# Substitutions in a nanobody against a TatD DNase family protein

A loop tryptophan marks the binding site on this target, a TatD DNase family protein from Bacteroidota. All structures and binding outcomes here are computed, not measured.

Target: MEWIDTHTHLFLPEFDADRDAVIQRALQTGVKYMLLPNIDENSLQSLYACATQYADCCKAMMGLHPCSVNREVKKQLQIIAKQFDENKFIAVGEIGLDYYWDLTYRAEQLEAFRTQLHWAGEWHLPVSVHSRSSLDDCIQEIKNIQRGQLKGVFHCFTGTIEQAKQIIDLGFALGIGGVITFPKSTALRETISQIPPAHIVLETDAPYLSPVPFRGKRNESSRIPYIAQTLSSLYDLHESEIARITTANALRIFPI

Starting nanobody: QVQLVESGGGLVQAGGSLRLSCAASGLSFIDYDLGWFRQAPGKEREFVAAITRLGITIYADSVKGRFTISRDNSKNTQYLQMNSLKPEDTAVYYCAAPPGEDDEGSYANLYWGQGTQVTVSS

Computed backbone of the complex, before any changes:
Amino acid sequence: MEWIDTHTHLFLPEFDADRDAVIQRALQTGVKYMLLPNIDENSLQSLYACATQYADCCKAMMGLHPCSVNREVKKQLQIIAKQFDENKFIAVGEIGLDYYWDLTYRAEQLEAFRTQLHWAGEWHLPVSVHSRSSLDDCIQEIKNIQRGQLKGVFHCFTGTIEQAKQIIDLGFALGIGGVITFPKSTALRETISQIPPAHIVLETDAPYLSPVPFRGKRNESSRIPYIAQTLSSLYDLHESEIARITTANALRIFPI
Amino acid sequence: QVQLVESGGGLVQAGGSLRLSCAASGLSFIDYDLGWFRQAPGKEREFVAAITRLGITIYADSVKGRFTISRDNSKNTQYLQMNSLKPEDTAVYYCAAPPGEDDEGSYANLYWGQGTQVTVSS
Repeated sequence: MEWIDTHTHLFLPEFDADRDAVIQRALQTGVKYMLLPNIDENSLQSLYACATQYADCCKAMMGLHPCSVNREVKKQLQIIAKQFDENKFIAVGEIGLDYYWDLTYRAEQLEAFRTQLHWAGEWHLPVSVHSRSSLDDCIQEIKNIQRGQLKGVFHCFTGTIEQAKQIIDLGFALGIGGVITFPKSTALRETISQIPPAHIVLETDAPYLSPVPFRGKRNESSRIPYIAQTLSSLYDLHESEIARITTANALRIFPI
Repeated sequence: QVQLVESGGGLVQAGGSLRLSCAASGLSFIDYDLGWFRQAPGKEREFVAAITRLGITIYADSVKGRFTISRDNSKNTQYLQMNSLKPEDTAVYYCAAPPGEDDEGSYANLYWGQGTQVTVSS
């Protein structure tokens, strides 16, 4: 069985001690590609080091994360845009809106999101979307721009069936991670059981959100099969079918 | 059960420094954004600083440049370094670990410490 982890931060310092072992375990498990979303101007060096050292399996995305947006957003975007002139990436990401902690820079986040969506459409790259306390706004911003040029993934989807349908109607897939395995995630499991698996991609969000039975431990891309086991039960499909479908979905979305 | 315990508060002269710590038990900080809030007498609790799981720091305008939030997931601890303290920083300071994505749609997992008093004399 082959898998793709569509959202993982293997370049973060949490993996500095054993990154190679983590990646080798993922490869041994059958995780063929690990997609690495950038965060901001401060994570560029570590992102490039990881993607270069593990070029056969680790593929970089480039973008400015909404939590990193500040009053200097135009300068931040200039730095991120320059990366696309100098390097190739499989997606624009991680981008979006985060209204959880502080709304001081809501306008700047919207500017960054709209700008980077425009880049994705113009450069024919898929998008990896972050949302927190902002899912309806992310959907609406994409609706406002969409004319057939945008596709991608709503990363770590935990929304309602109505939000899922809107995302799918926009040509986007749902990123499903370890949260689907959590005992409290009954509503999410019910929602996902109603969605055709053709709209699902898998992710870990490592080092975070370890699936059951690894709650409280550092996550890693080798945990993808534990997320898939839950989907296998929800869809009444063999795990090998989940692997085939979700891997095909990811390859259709991302130019790996 | 989850417990957050603040320490490092006290009395300090204006212009001085304090370092607050918050240690957790029953909860692993790796999955959580972490925050600090404060409440002065007769006022509402207000946001001071946050640090996301990704290490991104967010500060209220009133403390930018003076306060630094950090985390050490291996010690299950977060810190607030407070420099250039002013009398208006006098408050009870609370450590917070608000719901992560694993608690989607639930406030029941909003965790607060008991608070530590910071008093800045003029």

Numbering is sequential along each chain, not by an antibody scheme. Residues belong to the binder unless marked as the target's. Initially, D33, F37, F47, A50, I58 and P98 surround that tryptophan, target W101. Each step modifies the reference, meaning the best design so far.

## Step 1: P99D, E101D, N109D

In CDR3, the P99 backbone hydrogen-bonds to target R132, E101 lies near the like-charged target D205, and N109 hydrogen-bonds to target K184. The predicted net effect is that binding is about unchanged, and the reference stays. D101 packs on target F182, D99 grazes target K184, and D109 has no stable contact. The new packing may offset the lost hydrogen bonds.

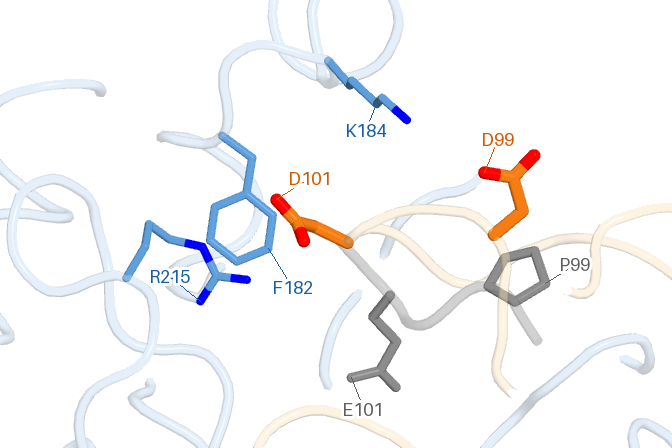
E101D and P99D near target F182, K184 and R215, with the old binder overlaid on the new pose (old side chains gray, new orange, target residues blue). Only one of the repeated predictions is pictured each time, with dashes for its possible hydrogen bonds; the discussion ignores those that don't recur across predictions.

## Step 2: T52F, D102L, N109D

T52 in CDR2 packs on target C67, D102 in CDR3 has no steady partner, and N109 bonds to target K184. This variant is predicted to bind about as well as the reference, which stays. F52 adds target W101 and L102 reaches target V179. However, D109 loses its bond, I56 leaves target S68 and I58 leaves target W101, so contacts appear to be traded.

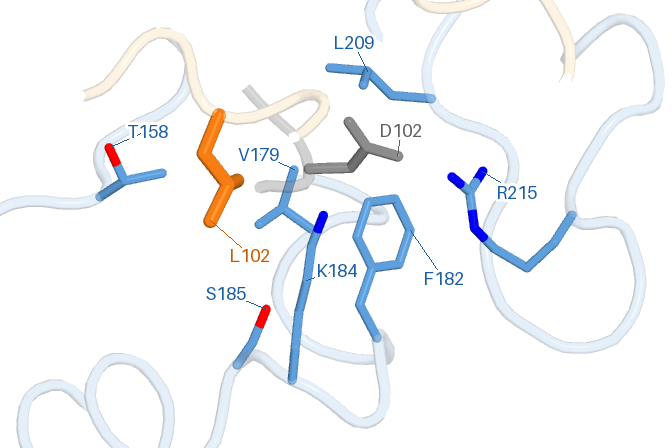
D102L near target V179, F182 and K184.

## Step 3: E101W

This substitution removes the CDR3 acid beside target D205. E101W is predicted to be roughly binding-neutral and is not kept. The indole packs on target C156, V179 and L209. The contacts do not explain why replacing a likely repulsion with packing brings no gain.

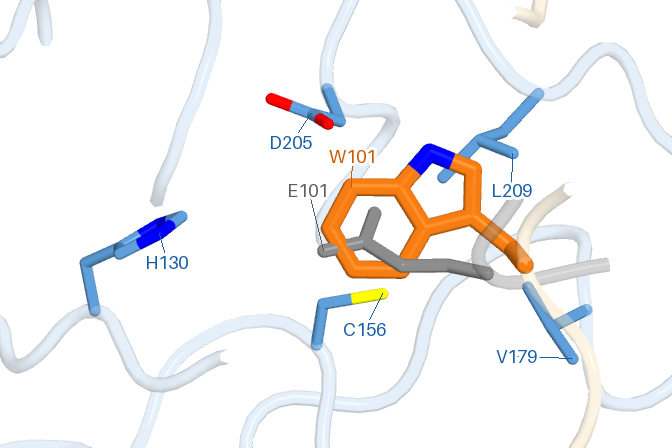
E101W near target C156, V179, D205 and L209.

## Step 4: L54F

L54 in CDR2 sits among target H9, I39, H65 and Y208. With L54F, the modelled grip on the target tightens, and this variant becomes the reference. F54 keeps those neighbours and also reaches target L12. The larger, flat ring probably fills this aromatic and aliphatic pocket more completely. Elsewhere, D31 and E101 gain packing on target L209, while I56 leaves target I39.

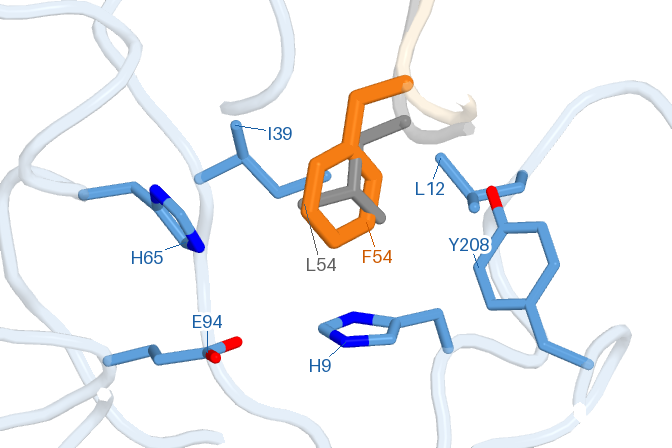
L54F among target H9, L12, I39, H65 and Y208.

## Step 5: D31E, D33Y, G105Y, Y107F

In CDR1, D31 forms a salt bridge with target R215 and bonds to the target L209 backbone, while D33 bridges to target R132 and hydrogen-bonds to target W101. In CDR3, the G105 backbone bonds to target K184, and Y107 packs on target V179, F182 and L209.

The binder carrying these substitutions falls far below the reference in predicted binding and is dropped. No reliable pose emerges. Losing the charge at 33 is a plausible cause, though it is not isolated.

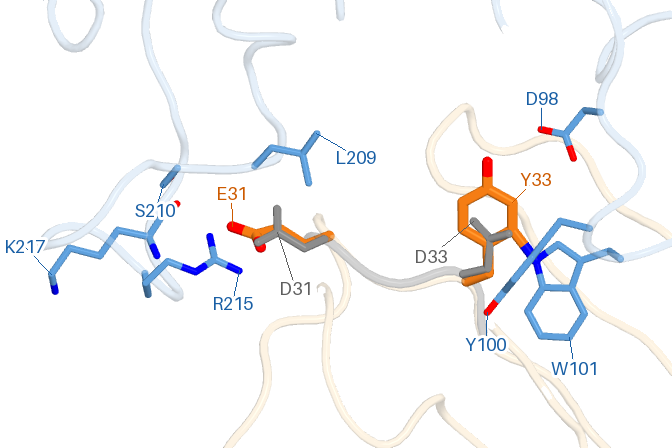
D31E and D33Y with target W101, L209 and R215.

## Step 6: D33N, R53S, E104Y

D33 pairs with target R132, and E104 has no steady contact. R53 in CDR2 forms a salt bridge with target D205 and engages target Y208 through packing and a backbone bond. The predicted result is much poorer binding, and the reference stays. The binder cannot be placed with confidence. Asparagine preserves aspartate's size but not its charge, and serine cannot replace arginine's, so lost salt bridges may be responsible.

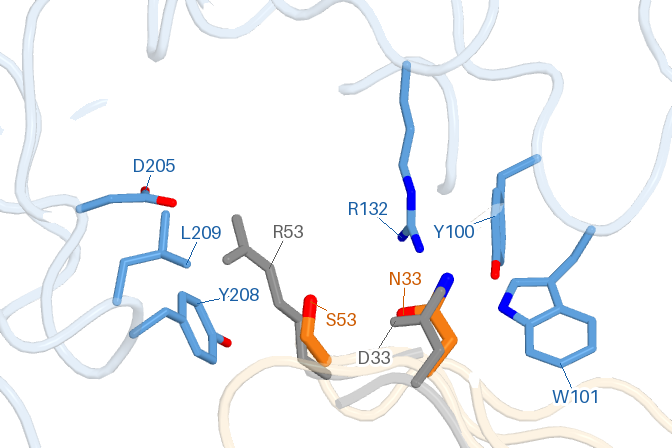
R53S and D33N with target W101, R132, D205 and Y208.

## Step 7: S28G, R53G, G100Y, G105Y

S28 in CDR1 bonds to the target G216 backbone, and R53 pairs with target D205. The G100 and G105 backbones bond to target R132 and K184, respectively. This variant is expected to bind far more weakly than the reference and is discarded. The pose shifts, leaving G28, G53 and Y100 with only glancing contacts. Y105 packs on target W101, which probably cannot make up for the lost polar anchors.

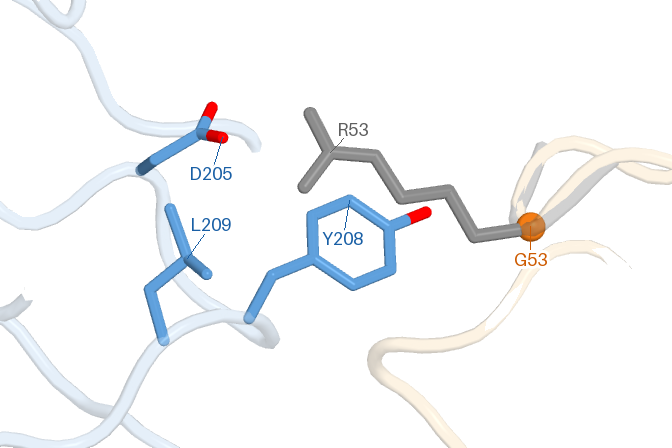
R53G near target D205, Y208 and L209.

## Step 8: D31Q, P98S, P99S, G105P

D31 pairs with target R215, and P98 in CDR3 packs on target Y100 and W101. The P99 and G105 backbones bond to target R132 and K184, respectively. The combination is a predicted loss for binding and is not kept. In a shifted pose, Q31 turns to target K217 and R218, and S98 bonds to target R132, while S99 and P105 make little contact. Losing the salt bridge and relocating rigid prolines may both contribute.

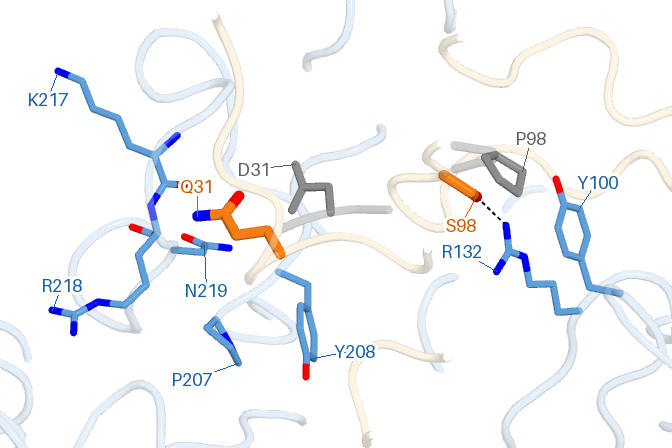
D31Q and P98S near target Y100, R132, K217 and R218.

## Step 9: D33L, R53L, I56N

D33 and R53 pair with target R132 and D205, respectively, and I56 in CDR2 packs on target C67 and S68. The predicted grip loosens sharply, so the reference stays. No dependable pose is found. As in step 6, both charges are removed, and hydrophobic replacements seem to serve no better than polar ones, although I56N may share the blame.

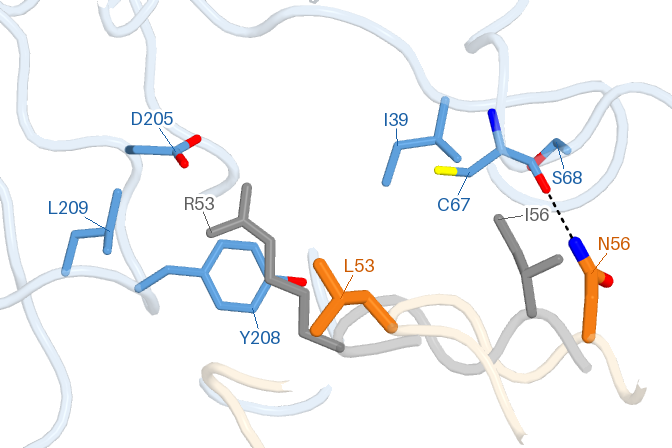
I56N and R53L with target C67, S68, D205 and Y208.

## Step 10: G100E

G100 in CDR3 bonds to target R132 through its backbone. Carrying G100E alone, the binder greatly underperforms the reference in predicted binding and is set aside. E100 finds no steady partner, P99 also loses its bond to target R132, and R53 now lies near that like-charged residue. An extra acid beside E101 may push the loop into a less favorable arrangement.

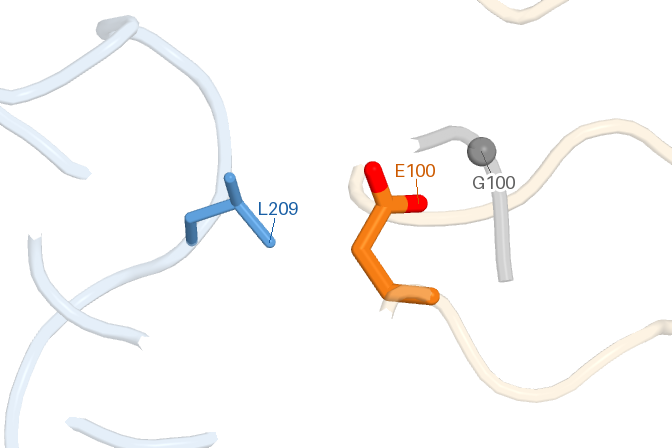
G100E near target L209, with the old binder overlaid on the new pose.

## Step 11: E101D

E101 packs on target L209 near the acidic target E94 and D205. The predicted effect of shortening it is much poorer binding, and the reference stays. D101 remains by target D205 and L209, but I30, D31 and Y107 lose packing on target Y208, L209 and F182, respectively. These changes do not readily explain so large a drop. The same substitution was tolerated in step 1, so context appears to matter.

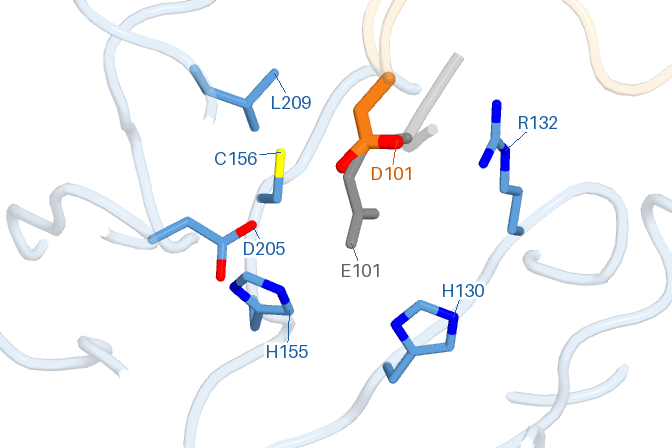
E101D near target H130, R132, D205 and L209.

## Step 12: D33E, T52I, G105F, N109T

D33 engages target W101 and R132, T52 only brushes target W101, and the G105 backbone and N109 bond to target K184. This variant is predicted to bind more strongly than the reference and replaces it.

The pose shifts, yet E33 preserves the hydrogen bond and salt bridge. I52 packs on target C67 and W101, F105 packs on target Y100, and T109 has no stable contact. The F105 and D103 backbones bond to target S133. Added nonpolar packing around a retained charge pair may explain the gain, but no substitution can be credited alone.

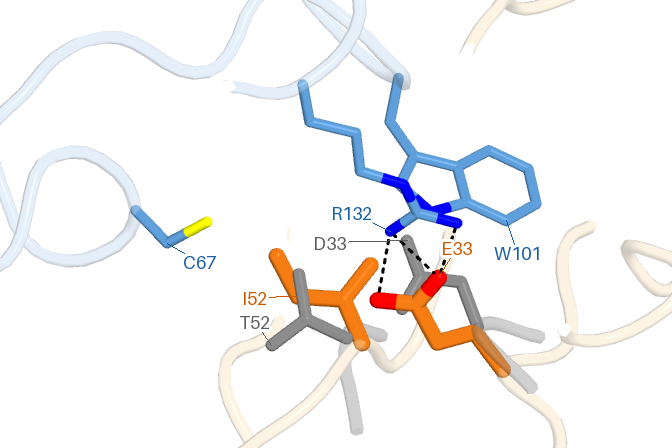
D33E and T52I near target C67, W101 and R132.

## Step 13: F54Y, A96I, E104V

F54 occupies the pocket by target H9. In CDR3, A96 grazes target W101 and E104 packs on target S133. The set is a large predicted loss for binding and is dropped. Y54 adds a hydrogen bond to target H9 and I96 packs on target W101, but V104 loses contact and D103 loses its bonds to target S133 and T158. The cost may lie in disturbing CDR3 or in burying a hydroxyl.

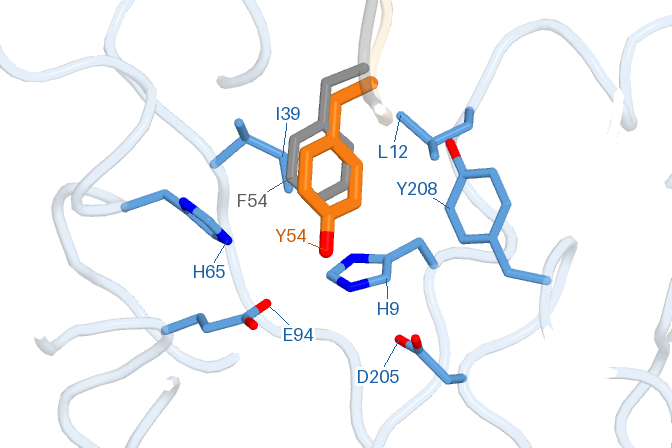
F54Y among target H9, H65, E94 and Y208.

## Step 14: G100R, D102S, E104D

G100 lightly touches target F182 and L209, D102 brushes target Y100, and E104 packs on target S133. The modelled grip tightens, and this variant becomes the reference. R100 packs on target Y208, S102 packs on target Y100, and both backbones bond to target R132, while D104 makes little contact. Together with step 10, this suggests that a less acidic CDR3 suits this surface, although the substitutions are not separated.

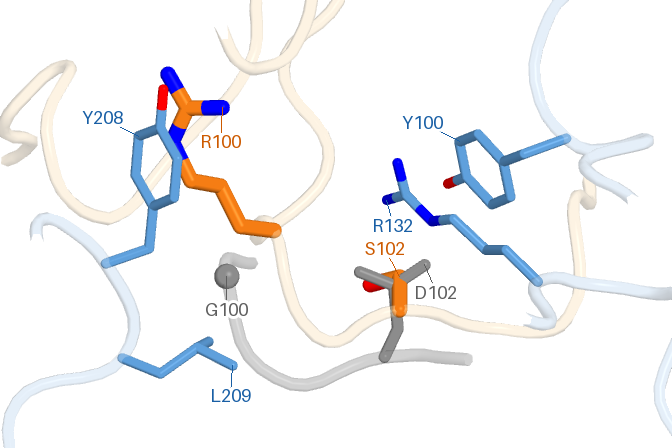
G100R and D102S near target Y100, R132 and Y208.

## What the target asks of a binder

The best design carries D33E, T52I, L54F, G100R, D102S, E104D, G105F and N109T. It has a confidently modelled interface and far better predicted binding than the starting nanobody.

Final nanobody: QVQLVESGGGLVQAGGSLRLSCAASGLSFIDYELGWFRQAPGKEREFVAAIIRFGITIYADSVKGRFTISRDNSKNTQYLQMNSLKPEDTAVYYCAAPPRESDDFSYATLYWGQGTQVTVSS

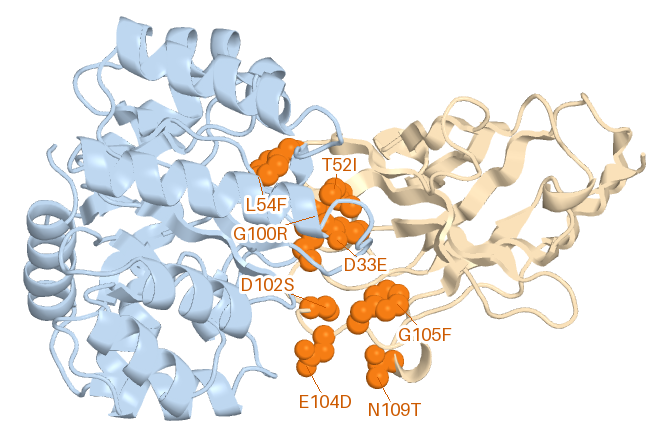
The final complex, with the target pale blue, the binder pale orange and side chains that differ from the start as orange spheres.

The predictions favor phenylalanine at 54, the only gain traced to one substitution, in the pocket lined by target H9, L12, I39, H65 and Y208. They also favor a nonpolar surround for target W101, supplied by F37, F47, A50, I52, I58 and P98.

Complementary charges appear to anchor this packing: an acid at 33 for target R132, arginine at 53 for target D205 and aspartate at 31 for target R215. Every variant lacking any of these is predicted to bind worse, though each carries other substitutions too. In CDR3, the favored loop offers backbone bonds to target R132 and S133, with R100 against target Y208 and F105 against target Y100.

The predictions argue against glutamate at 100 and, in the F54 background, aspartate at 101. They also give no reason to add bulk for its own sake, since the extra packing in steps 2 and 3 leaves predicted binding about unchanged.